The target was a leucine-rich repeat-containing N-terminal plant-type domain-containing protein from Pentapetalae.

Target sequence: MTTSLALSSLALIAFWASLAAGNADGDALTALKQSLSDPDHALDSWDPNLVNPCTWFHITCNSNNRVVRLDLAGLNLGGVLVPQLGNLDTLQYLELFKNNIQGSIPAELGNLKSLLSFDLYNNNISGTIPPALGNLKQLLFLRLNENPLLSGAVPPEILSLPNLRQLDVSSTGVAGAPPAPAAFR

Starting minibinder: MYEPKQLAGDLDLDNLDEVKAKIEGALKNGSNSKIEIMMVGESELDGEEAVYVDAKLENGDVVKLHIKTKIKDKEEIRKIAEEIIEEIQ

Predicted complex (target, then binder):
Amino acid sequence: MTTSLALSSLALIAFWASLAAGNADGDALTALKQSLSDPDHALDSWDPNLVNPCTWFHITCNSNNRVVRLDLAGLNLGGVLVPQLGNLDTLQYLELFKNNIQGSIPAELGNLKSLLSFDLYNNNISGTIPPALGNLKQLLFLRLNENPLLSGAVPPEILSLPNLRQLDVSSTGVAGAPPAPAAFR
Amino acid sequence: MYEPKQLAGDLDLDNLDEVKAKIEGALKNGSNSKIEIMMVGESELDGEEAVYVDAKLENGDVVKLHIKTKIKDKEEIRKIAEEIIEEIQ
């Protein structure tokens, strides 16, 4: 029955894309959980056996069950971020501030086309700021302050972001970083 | 078989009545049940300090609130969230 399989090509593509995206969000967050150190058990509700992550604590989804917020601030989290976070293409708020997260910022976070707010301040992030973050054309807030091991320069691609309202690299090793947060705009 | 749903709302303490009405509308189909606050944490909304609240209904639904406030005391936030949730019921 080729006709039963030949439902309109757009309808079939949309159906499979929706299923894959929902599973992809949970998979990306599970990879993050496996890479983070969580001594206070903040992520115990993250159950990969659920169809999607939308009832997990710290996770907020839109009406299409796609992840729009990750709220992990102040949870005594350590470990490192993962490239798979770049698969959360509906994510708008990535709130990771006030933890003990280490390692570098994955360049794949430049794939987060919907991102409005990226807060990683007050952690132990090292390396440099990826130029790929300049792909985040919707970004309003980028706060990386209080990461003493962060180094290099702010990429020109980030300084050119059209909607950026706040960029904070104070109390970092980034060239020209002020010792304290400054108002931006 | 009932599949649990997420119900989400953004709140500003200065506009609390408007947002409560929006959340009450979203919750009405199962929202006469008791609500248990499970998590309160720091968050950000519109570039400003906020808190998030994760609450659970008896039917298994999860309510997620993001509240613009400068209050950082978790016990004070829990009391505020409980008051909001009681007023919605």
């Amino acid at each position: 029955m080729t006709t039963s399989l030949a439902l309109s090509s757009l309808a079939l593509i949309a159906f499979w894309a929706s299923l894959a995206a929902g599973n992809a969000d949970g998979d990306a967050l599970t990879a993050l959980k496996q890479s983070l150190s969580d001594p206070d058990h903040a992520l115990d509700s993250w159950d990969p056996n659920l169809v999607n992550p939308c009832t997990w604590f710290h996770i907020t989804c839109n009406s299409n069950n796609r992840v729009v917020r990750l709220d992990l601030a102040g949870l005594n989290l350590g470990g490192v971020l993962v490239p798979q976070l770049g698969n959360l293409d509906t994510l708008q708020y990535l709130e990771l501030f006030k933890n003990n997260i280490q390692g570098s910022i994955p360049a794949e976070l430049g794939n987060l086309k919907s991102l409005l707010s990226f807060d990683l301040y007050n952690n132990n992030i090292s390396g440099t700021i990826p130029p790929a973050l300049g792909n985040l054309k919707q970004l309003l807030f980028l706060r990386l302050n209080e990461n003493p091991l962060l180094s290099g320069a702010v990429p020109p691609e980030i300084l050119s972001l059209p909607n950026l309202r706040q960029l904070d690299v104070s109390s970092t090793g980034v060239a020209g970083a002020p010792p304290a947060p400054a108002a931006f705009r | 078989m009932y599949e649990p749903k997420q119900l989400a709302g953004d709140l500003d303490l200065d506009n609390l009545d408007e947002v409560k009405a929006k959340i009450e509308g979203a919750l009405k189909n199962g929202s006469n049940s008791k609500i248990e606050i499970m998590m309160v944490g720091e968050s950000e909304l519109d570039g400003e300090e906020a808190v998030y609240v994760d609450a659970k209904l008896e039917n298994g639904d999860v309510v997620k609130l993001h509240i613009k406030t400068k209050i950082k005391d978790k016990e004070e936030i829990r009391k505020i969230a409980e008051e909001i949730i009681e007023e919605i019921q």

All structures and binding changes below were computed rather than measured.

## Design 1: positions 44, 46, 47 and 64

With aspartate in place of Glu44, lysine in place of Asp46, leucine in place of Gly47 and glutamate in place of Lys64, the binder was predicted to bind far more loosely than the starting sequence, which remained the template.

Glu44, on strand 2, had formed a salt bridge with target Arg143 and a hydrogen bond with target Ser117. Lys64, on strand 4, had bonded to the target backbone at Trp56 and Ile59, while loop residues 46 and 47 only grazed the surface. Aspartate may have been too short, and glutamate cannot donate to backbone carbonyls, but no reliable complex emerged and no one replacement could be blamed.

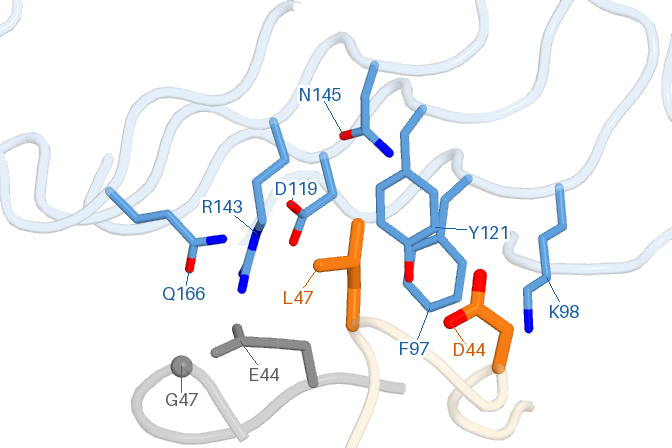
Aspartate in place of Glu44 and leucine in place of Gly47, overlaid on the template's pose, with old side chains gray, new ones orange and target residues, including Asp119 and Arg143, blue. Each close-up shows one of several predicted models, with close polar atoms joined by dashes; the text follows the consensus of the predictions, so the two can differ.

## Design 2: position 44

Applied to the template, lysine in place of Glu44 strongly disfavored predicted binding. Lysine might have seemed a match for the target's nearby Glu95 and Asp119, yet the binder could no longer be placed with confidence. Pairing with target Arg143 probably mattered more than relieving repulsion from those acids.

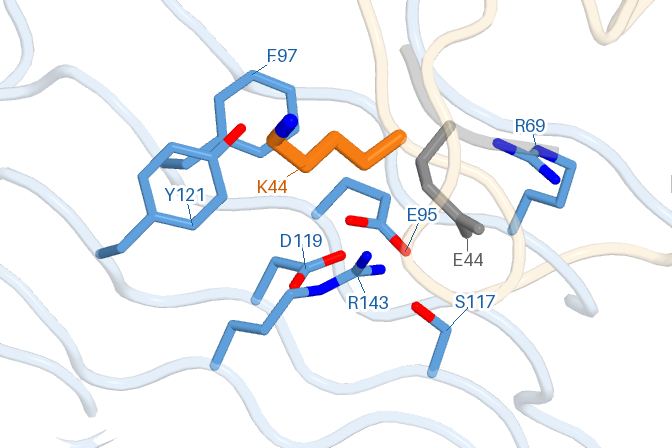
Lysine in place of Glu44, overlaid on the template's pose near target Glu95, Asp119 and Arg143.

## Design 3: positions 42, 45, 54 and 66

The computed change in binding for valine in place of Glu42, tyrosine in place of Leu45, isoleucine in place of Asp54 and tyrosine in place of His66 was a large decrease.

On strand 2, Glu42 had paired with target Lys98, while Leu45 made little contact. Asp54 on strand 3 had bonded to the backbone of target His58, and His66 on strand 4 to target Thr60, Arg69 and Asp71. Replacing so many polar partners was a plausible cause, though the new pose was too uncertain to interpret.

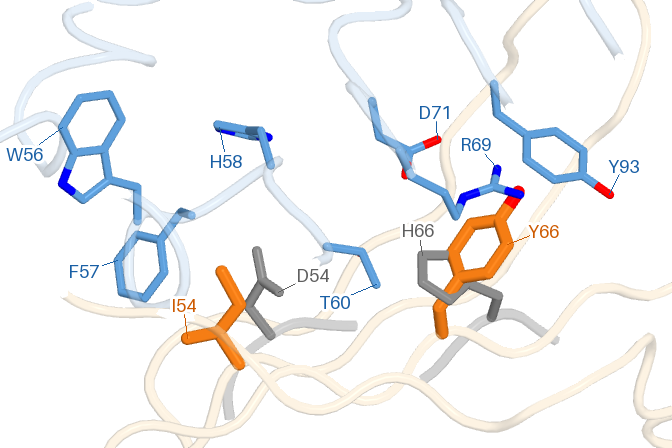
Tyrosine in place of His66 and isoleucine in place of Asp54, overlaid on the template's pose near target Phe57, His58, Thr60 and Arg69.

## Design 4: position 38

For lysine in place of Met38, the predicted verdict was a gain, and this design became the template. Both side chains rested against target Phe57 from strand 2, and binder Gln6 lost its packing with target Cys54. Lysine's long hydrocarbon stem can cover a ring while its charged tip stays in water, which may explain the fit, but the contacts did not explain the gain.

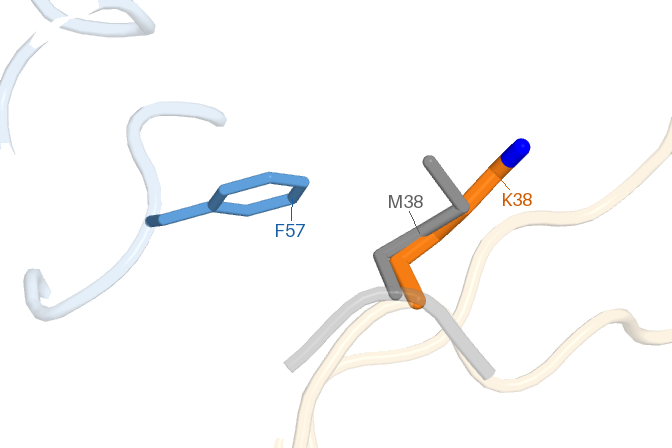
Lysine in place of Met38, beside target Phe57.

## Design 5: positions 8, 39, 43 and 45

In terms of modelled binding, glutamate in place of Ala8, valine in place of Met39, tyrosine in place of Ser43 and tryptophan in place of Leu45 were a large step backward from the template.

Along strand 2, Val39 lost methionine's packing with target Phe57 and His58, and Trp45 lost leucine's with target Tyr93. Ser43 had hydrogen-bonded to target Arg69 and Asp71, whereas tyrosine merely lay against them. Glu8 on strand 1 gained packing with target Thr60, apparently too little to compensate.

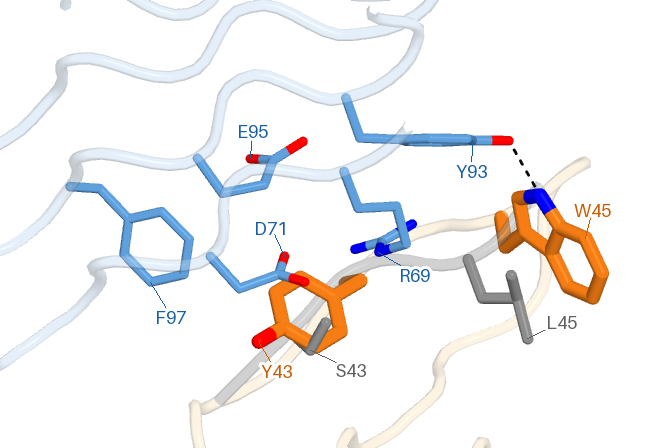
Tyrosine in place of Ser43 and tryptophan in place of Leu45, with target Arg69, Asp71 and Tyr93.

## Design 6: position 43

As a result of leucine in place of Ser43, much predicted affinity was lost. Leucine touched target Arg69 and Asp71 but had no hydroxyl to bond with them. The hydrogen bonds from binder His66 to target Arg69 and from the binder's Gly47 backbone to target Arg143 also disappeared. A greasy group against this charged pair probably left it unsatisfied and disturbed its neighbors.

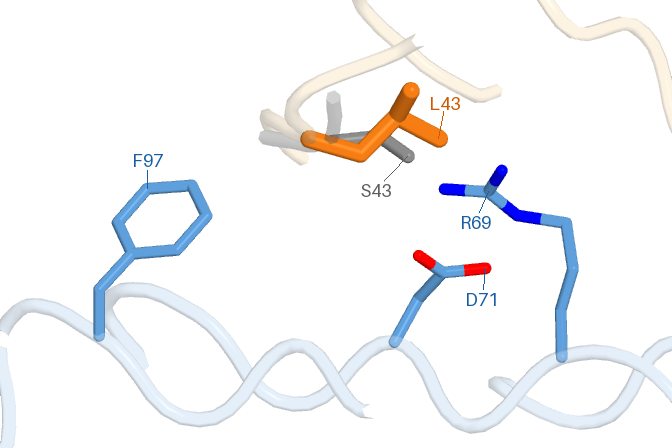
Leucine in place of Ser43, with target Arg69, Asp71 and Phe97.

## Design 7: positions 3, 6, 8 and 38

With alanine in place of Glu3, asparagine in place of Gln6, valine in place of Ala8 and glutamine in place of Lys38, the binder was expected to bind more loosely than the template.

Gln6 on strand 1 had packed against target Thr60 and Cys61 and bonded to the latter's backbone, but the shorter asparagine scarcely reached them. Loop position 3 stayed marginal, Val8 met target Thr60, and Gln38 still touched target Phe57. Lost reach at position 6 was the likeliest cause, although it was not tested alone.

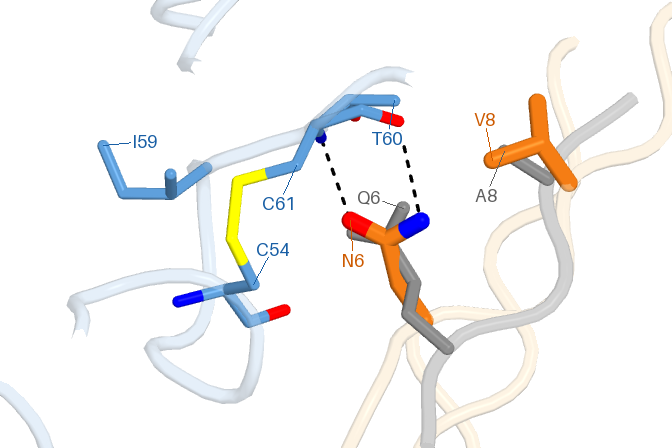
Asparagine in place of Gln6 and valine in place of Ala8, with target Cys54, Thr60 and Cys61.

## Design 8: position 27

Applied to the template, lysine in place of Leu27 was roughly neutral for predicted binding and was not kept. Neither residue made lasting contact with the target from helix 1, which probably explained the tolerance.

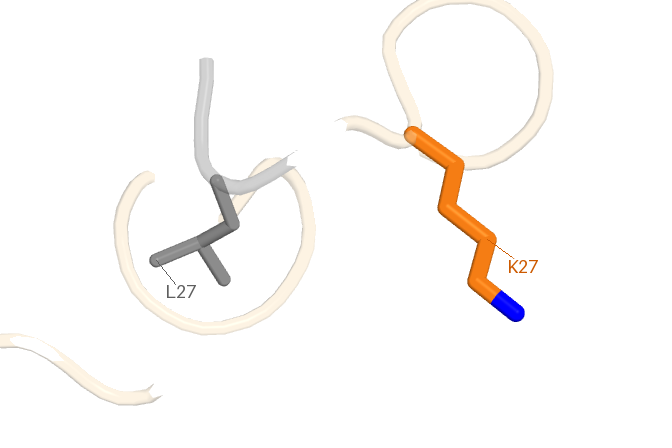
Lysine in place of Leu27, with the old binder overlaid on the new pose and no target residue close enough to draw.

## Design 9: position 4

The computed change in binding for isoleucine in place of Pro4 was a decrease. This loop proline had only brushed target Thr55, and isoleucine made no persistent contact, so the interface offered little explanation. Proline's rigidity may have helped position the nearby strand 1.

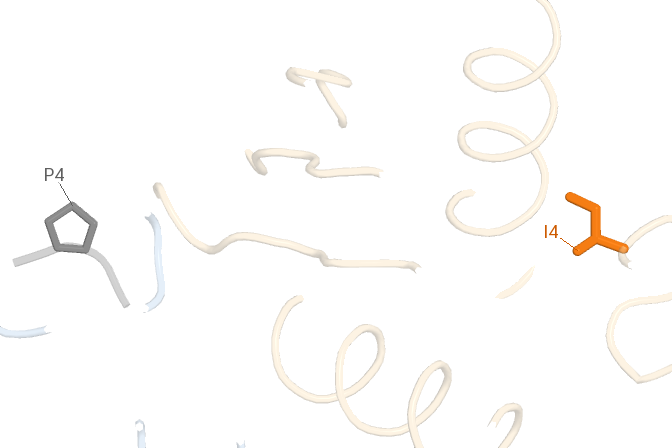
Isoleucine in place of Pro4, with the old binder overlaid on the new pose and no target residue in drawing range.

## Design 10: position 54

For tryptophan in place of Asp54, the predicted verdict was a large loss. In this template, aspartate packed only against target Phe57, while tryptophan spread across target Thr55, Trp56 and Phe57. The extra contact brought no net benefit, perhaps because the bulky ring fitted poorly where a small polar group had sat near the target backbone.

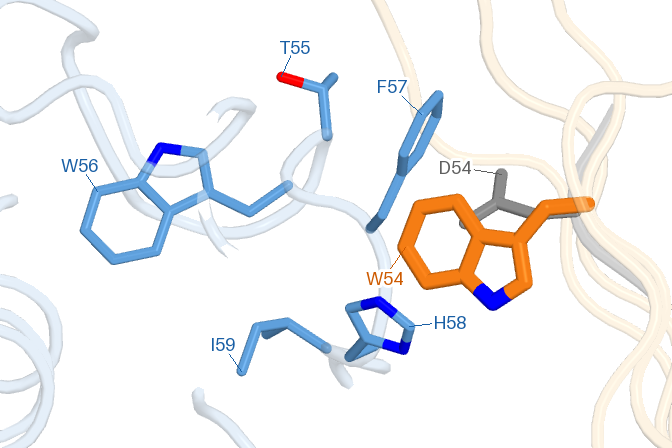
Tryptophan in place of Asp54, with target Thr55, Trp56, Phe57 and His58.

## Design 11: positions 10, 23, 25 and 58

In terms of modelled binding, glutamate in place of Asp10, leucine in place of Ile23, glutamate in place of Gly25 and aspartate in place of Glu58 were an improvement, and all were carried into the new template.

None steadily touched the target, whether from strand 1 (position 10), helix 1 (23 and 25) or a loop (58). Binder Tyr52 shifted its hydrogen bond from the backbone of target His58 to its side chain. Leucine and glutamate favor helices more than isoleucine and glycine do, so a steadier fold was one possibility, but the contacts did not settle the cause.

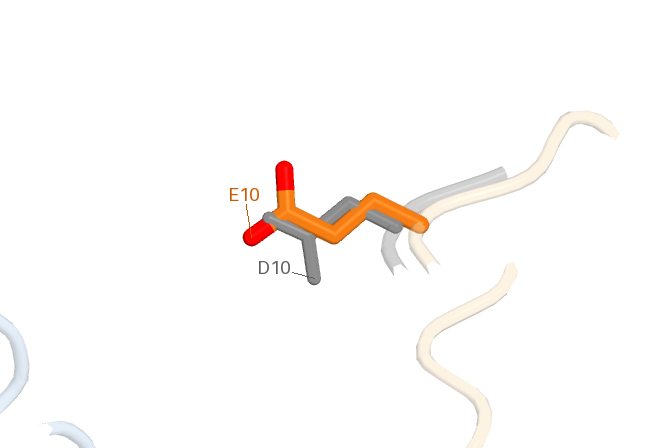
Glutamate in place of Asp10, with no target residue near enough to show.

## Design 12: position 37

As a result of valine in place of Ile37, predicted affinity was essentially neither gained nor lost, and the template stood. Although on strand 2 beside interface residues, neither side chain engaged the target. Added packing by binder Gln6 and Met39 made no evident difference.

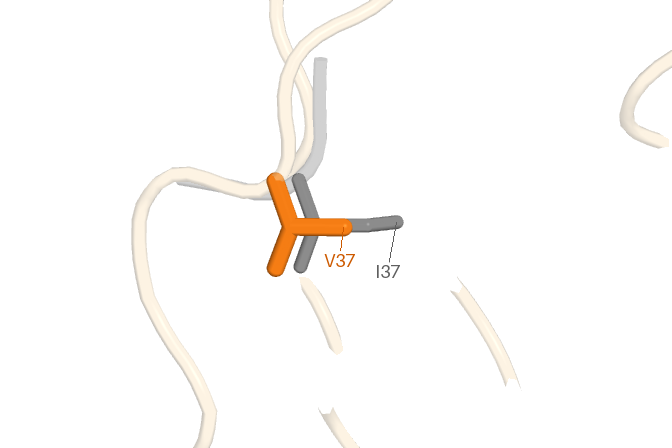
Valine in place of Ile37, with no target residue close enough to draw.

## Design 13: position 43

With isoleucine in place of Ser43, the binder was predicted to bind far more loosely than the template. Isoleucine leaned on target Asp71, but the hydrogen bonds to target Arg69 and Asp71 vanished from both position 43 and binder His66. As with leucine and tyrosine, the site seemed to need a side chain that was small as well as polar.

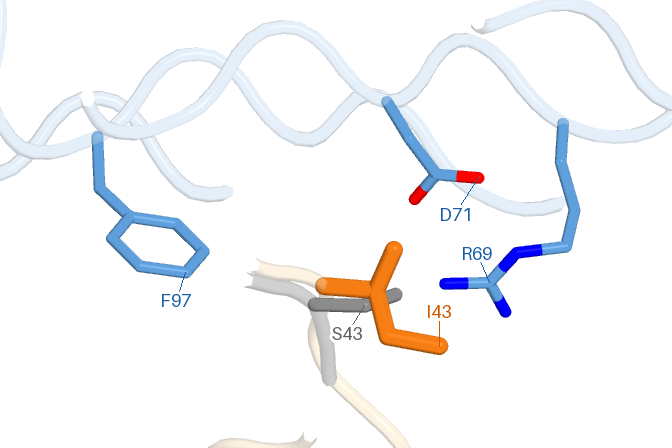
Isoleucine in place of Ser43, with target Arg69, Asp71 and Phe97.

## Design 14: positions 8, 42, 44 and 64

Applied to the template, isoleucine in place of Ala8, methionine in place of Glu42, arginine in place of Glu44 and leucine in place of Lys64 strongly disfavored predicted binding.

No dependable pose was found. Ala8 had hardly touched the target, but the other replacements removed the partners of target Lys98 and Arg143 and the amine that bonded to the target backbone. Judging from design 2, the charge reversal at position 44 might have been enough by itself.

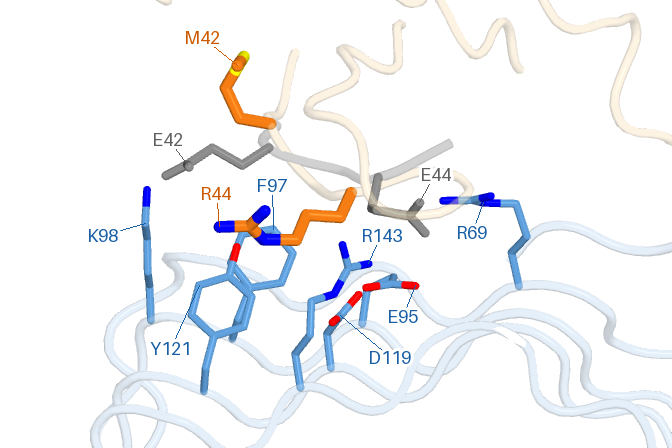
Arginine in place of Glu44 and methionine in place of Glu42, overlaid on the template's pose near target Phe97, Lys98 and Arg143.

## Design 15: position 54

The computed change in binding for glutamate in place of Asp54 was a decrease. Glutamate kept both the packing with target Phe57 and the bond to the backbone of target His58, so its own contacts did not explain the loss. The extra methylene may have nudged the sheet, since binder Tyr52 and Lys64 gained bonds to the target backbone while Gln6 lost its packing with target Thr60.

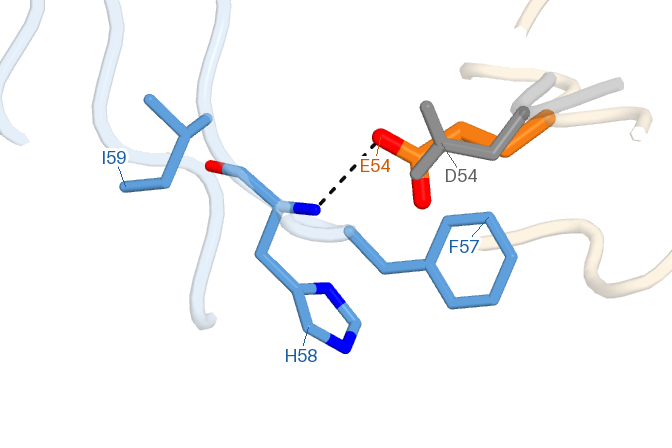
Glutamate in place of Asp54, with target Phe57, His58 and Ile59.

## Design 16: position 64

For asparagine in place of Lys64, the predicted verdict was about neutral, and lysine was retained. Asparagine gave up the bonds to the target backbone at Trp56 and Ile59, but kept touching target Thr60 and hydrogen-bonded to it. Binder Gln6 also gained bonds to the backbone of target Cys54 and Ile59, which may have helped offset the loss.

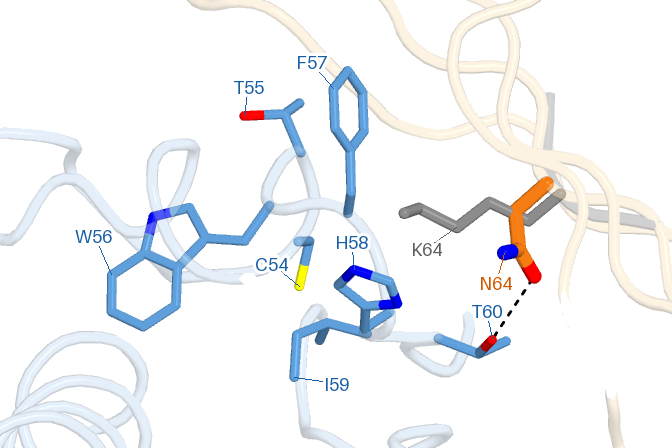
Asparagine in place of Lys64, with target Trp56, Ile59 and Thr60.

## The resulting binder

Design 11 was the best overall, with far better predicted binding than the start. It carried lysine in place of Met38, glutamate in place of Asp10, leucine in place of Ile23, glutamate in place of Gly25 and aspartate in place of Glu58.

Final sequence: MYEPKQLAGELDLDNLDEVKAKLEEALKNGSNSKIEIKMVGESELDGEEAVYVDAKLDNGDVVKLHIKTKIKDKEEIRKIAEEIIEEIQ

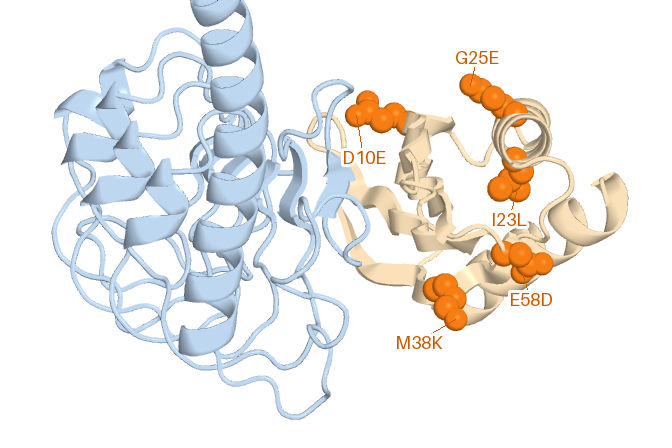
The final complex, with the target pale blue, the binder pale orange and side chains that differ from the start as orange spheres.

The predictions favored a largely polar sheet face with closely matched side-chain sizes. The clearest preferences were a small hydroxyl at binder position 43 for target Arg69 and Asp71, glutamate at 44 for target Arg143, and a short aspartate at 54 beside target Phe57 and His58. Lysine was preferred to methionine at 38, and proline to isoleucine at 4, while position 64 accepted either lysine or asparagine as a hydrogen-bond donor.

Binder Gln6, Met39, Glu42 and His66 also carried the interface, but were changed only in combination, and the contacting Tyr52 and Val62 were never varied. The predictions argued against positive charge at 44, bulky hydrophobic groups at 43 and larger side chains at 54, even where these added contact.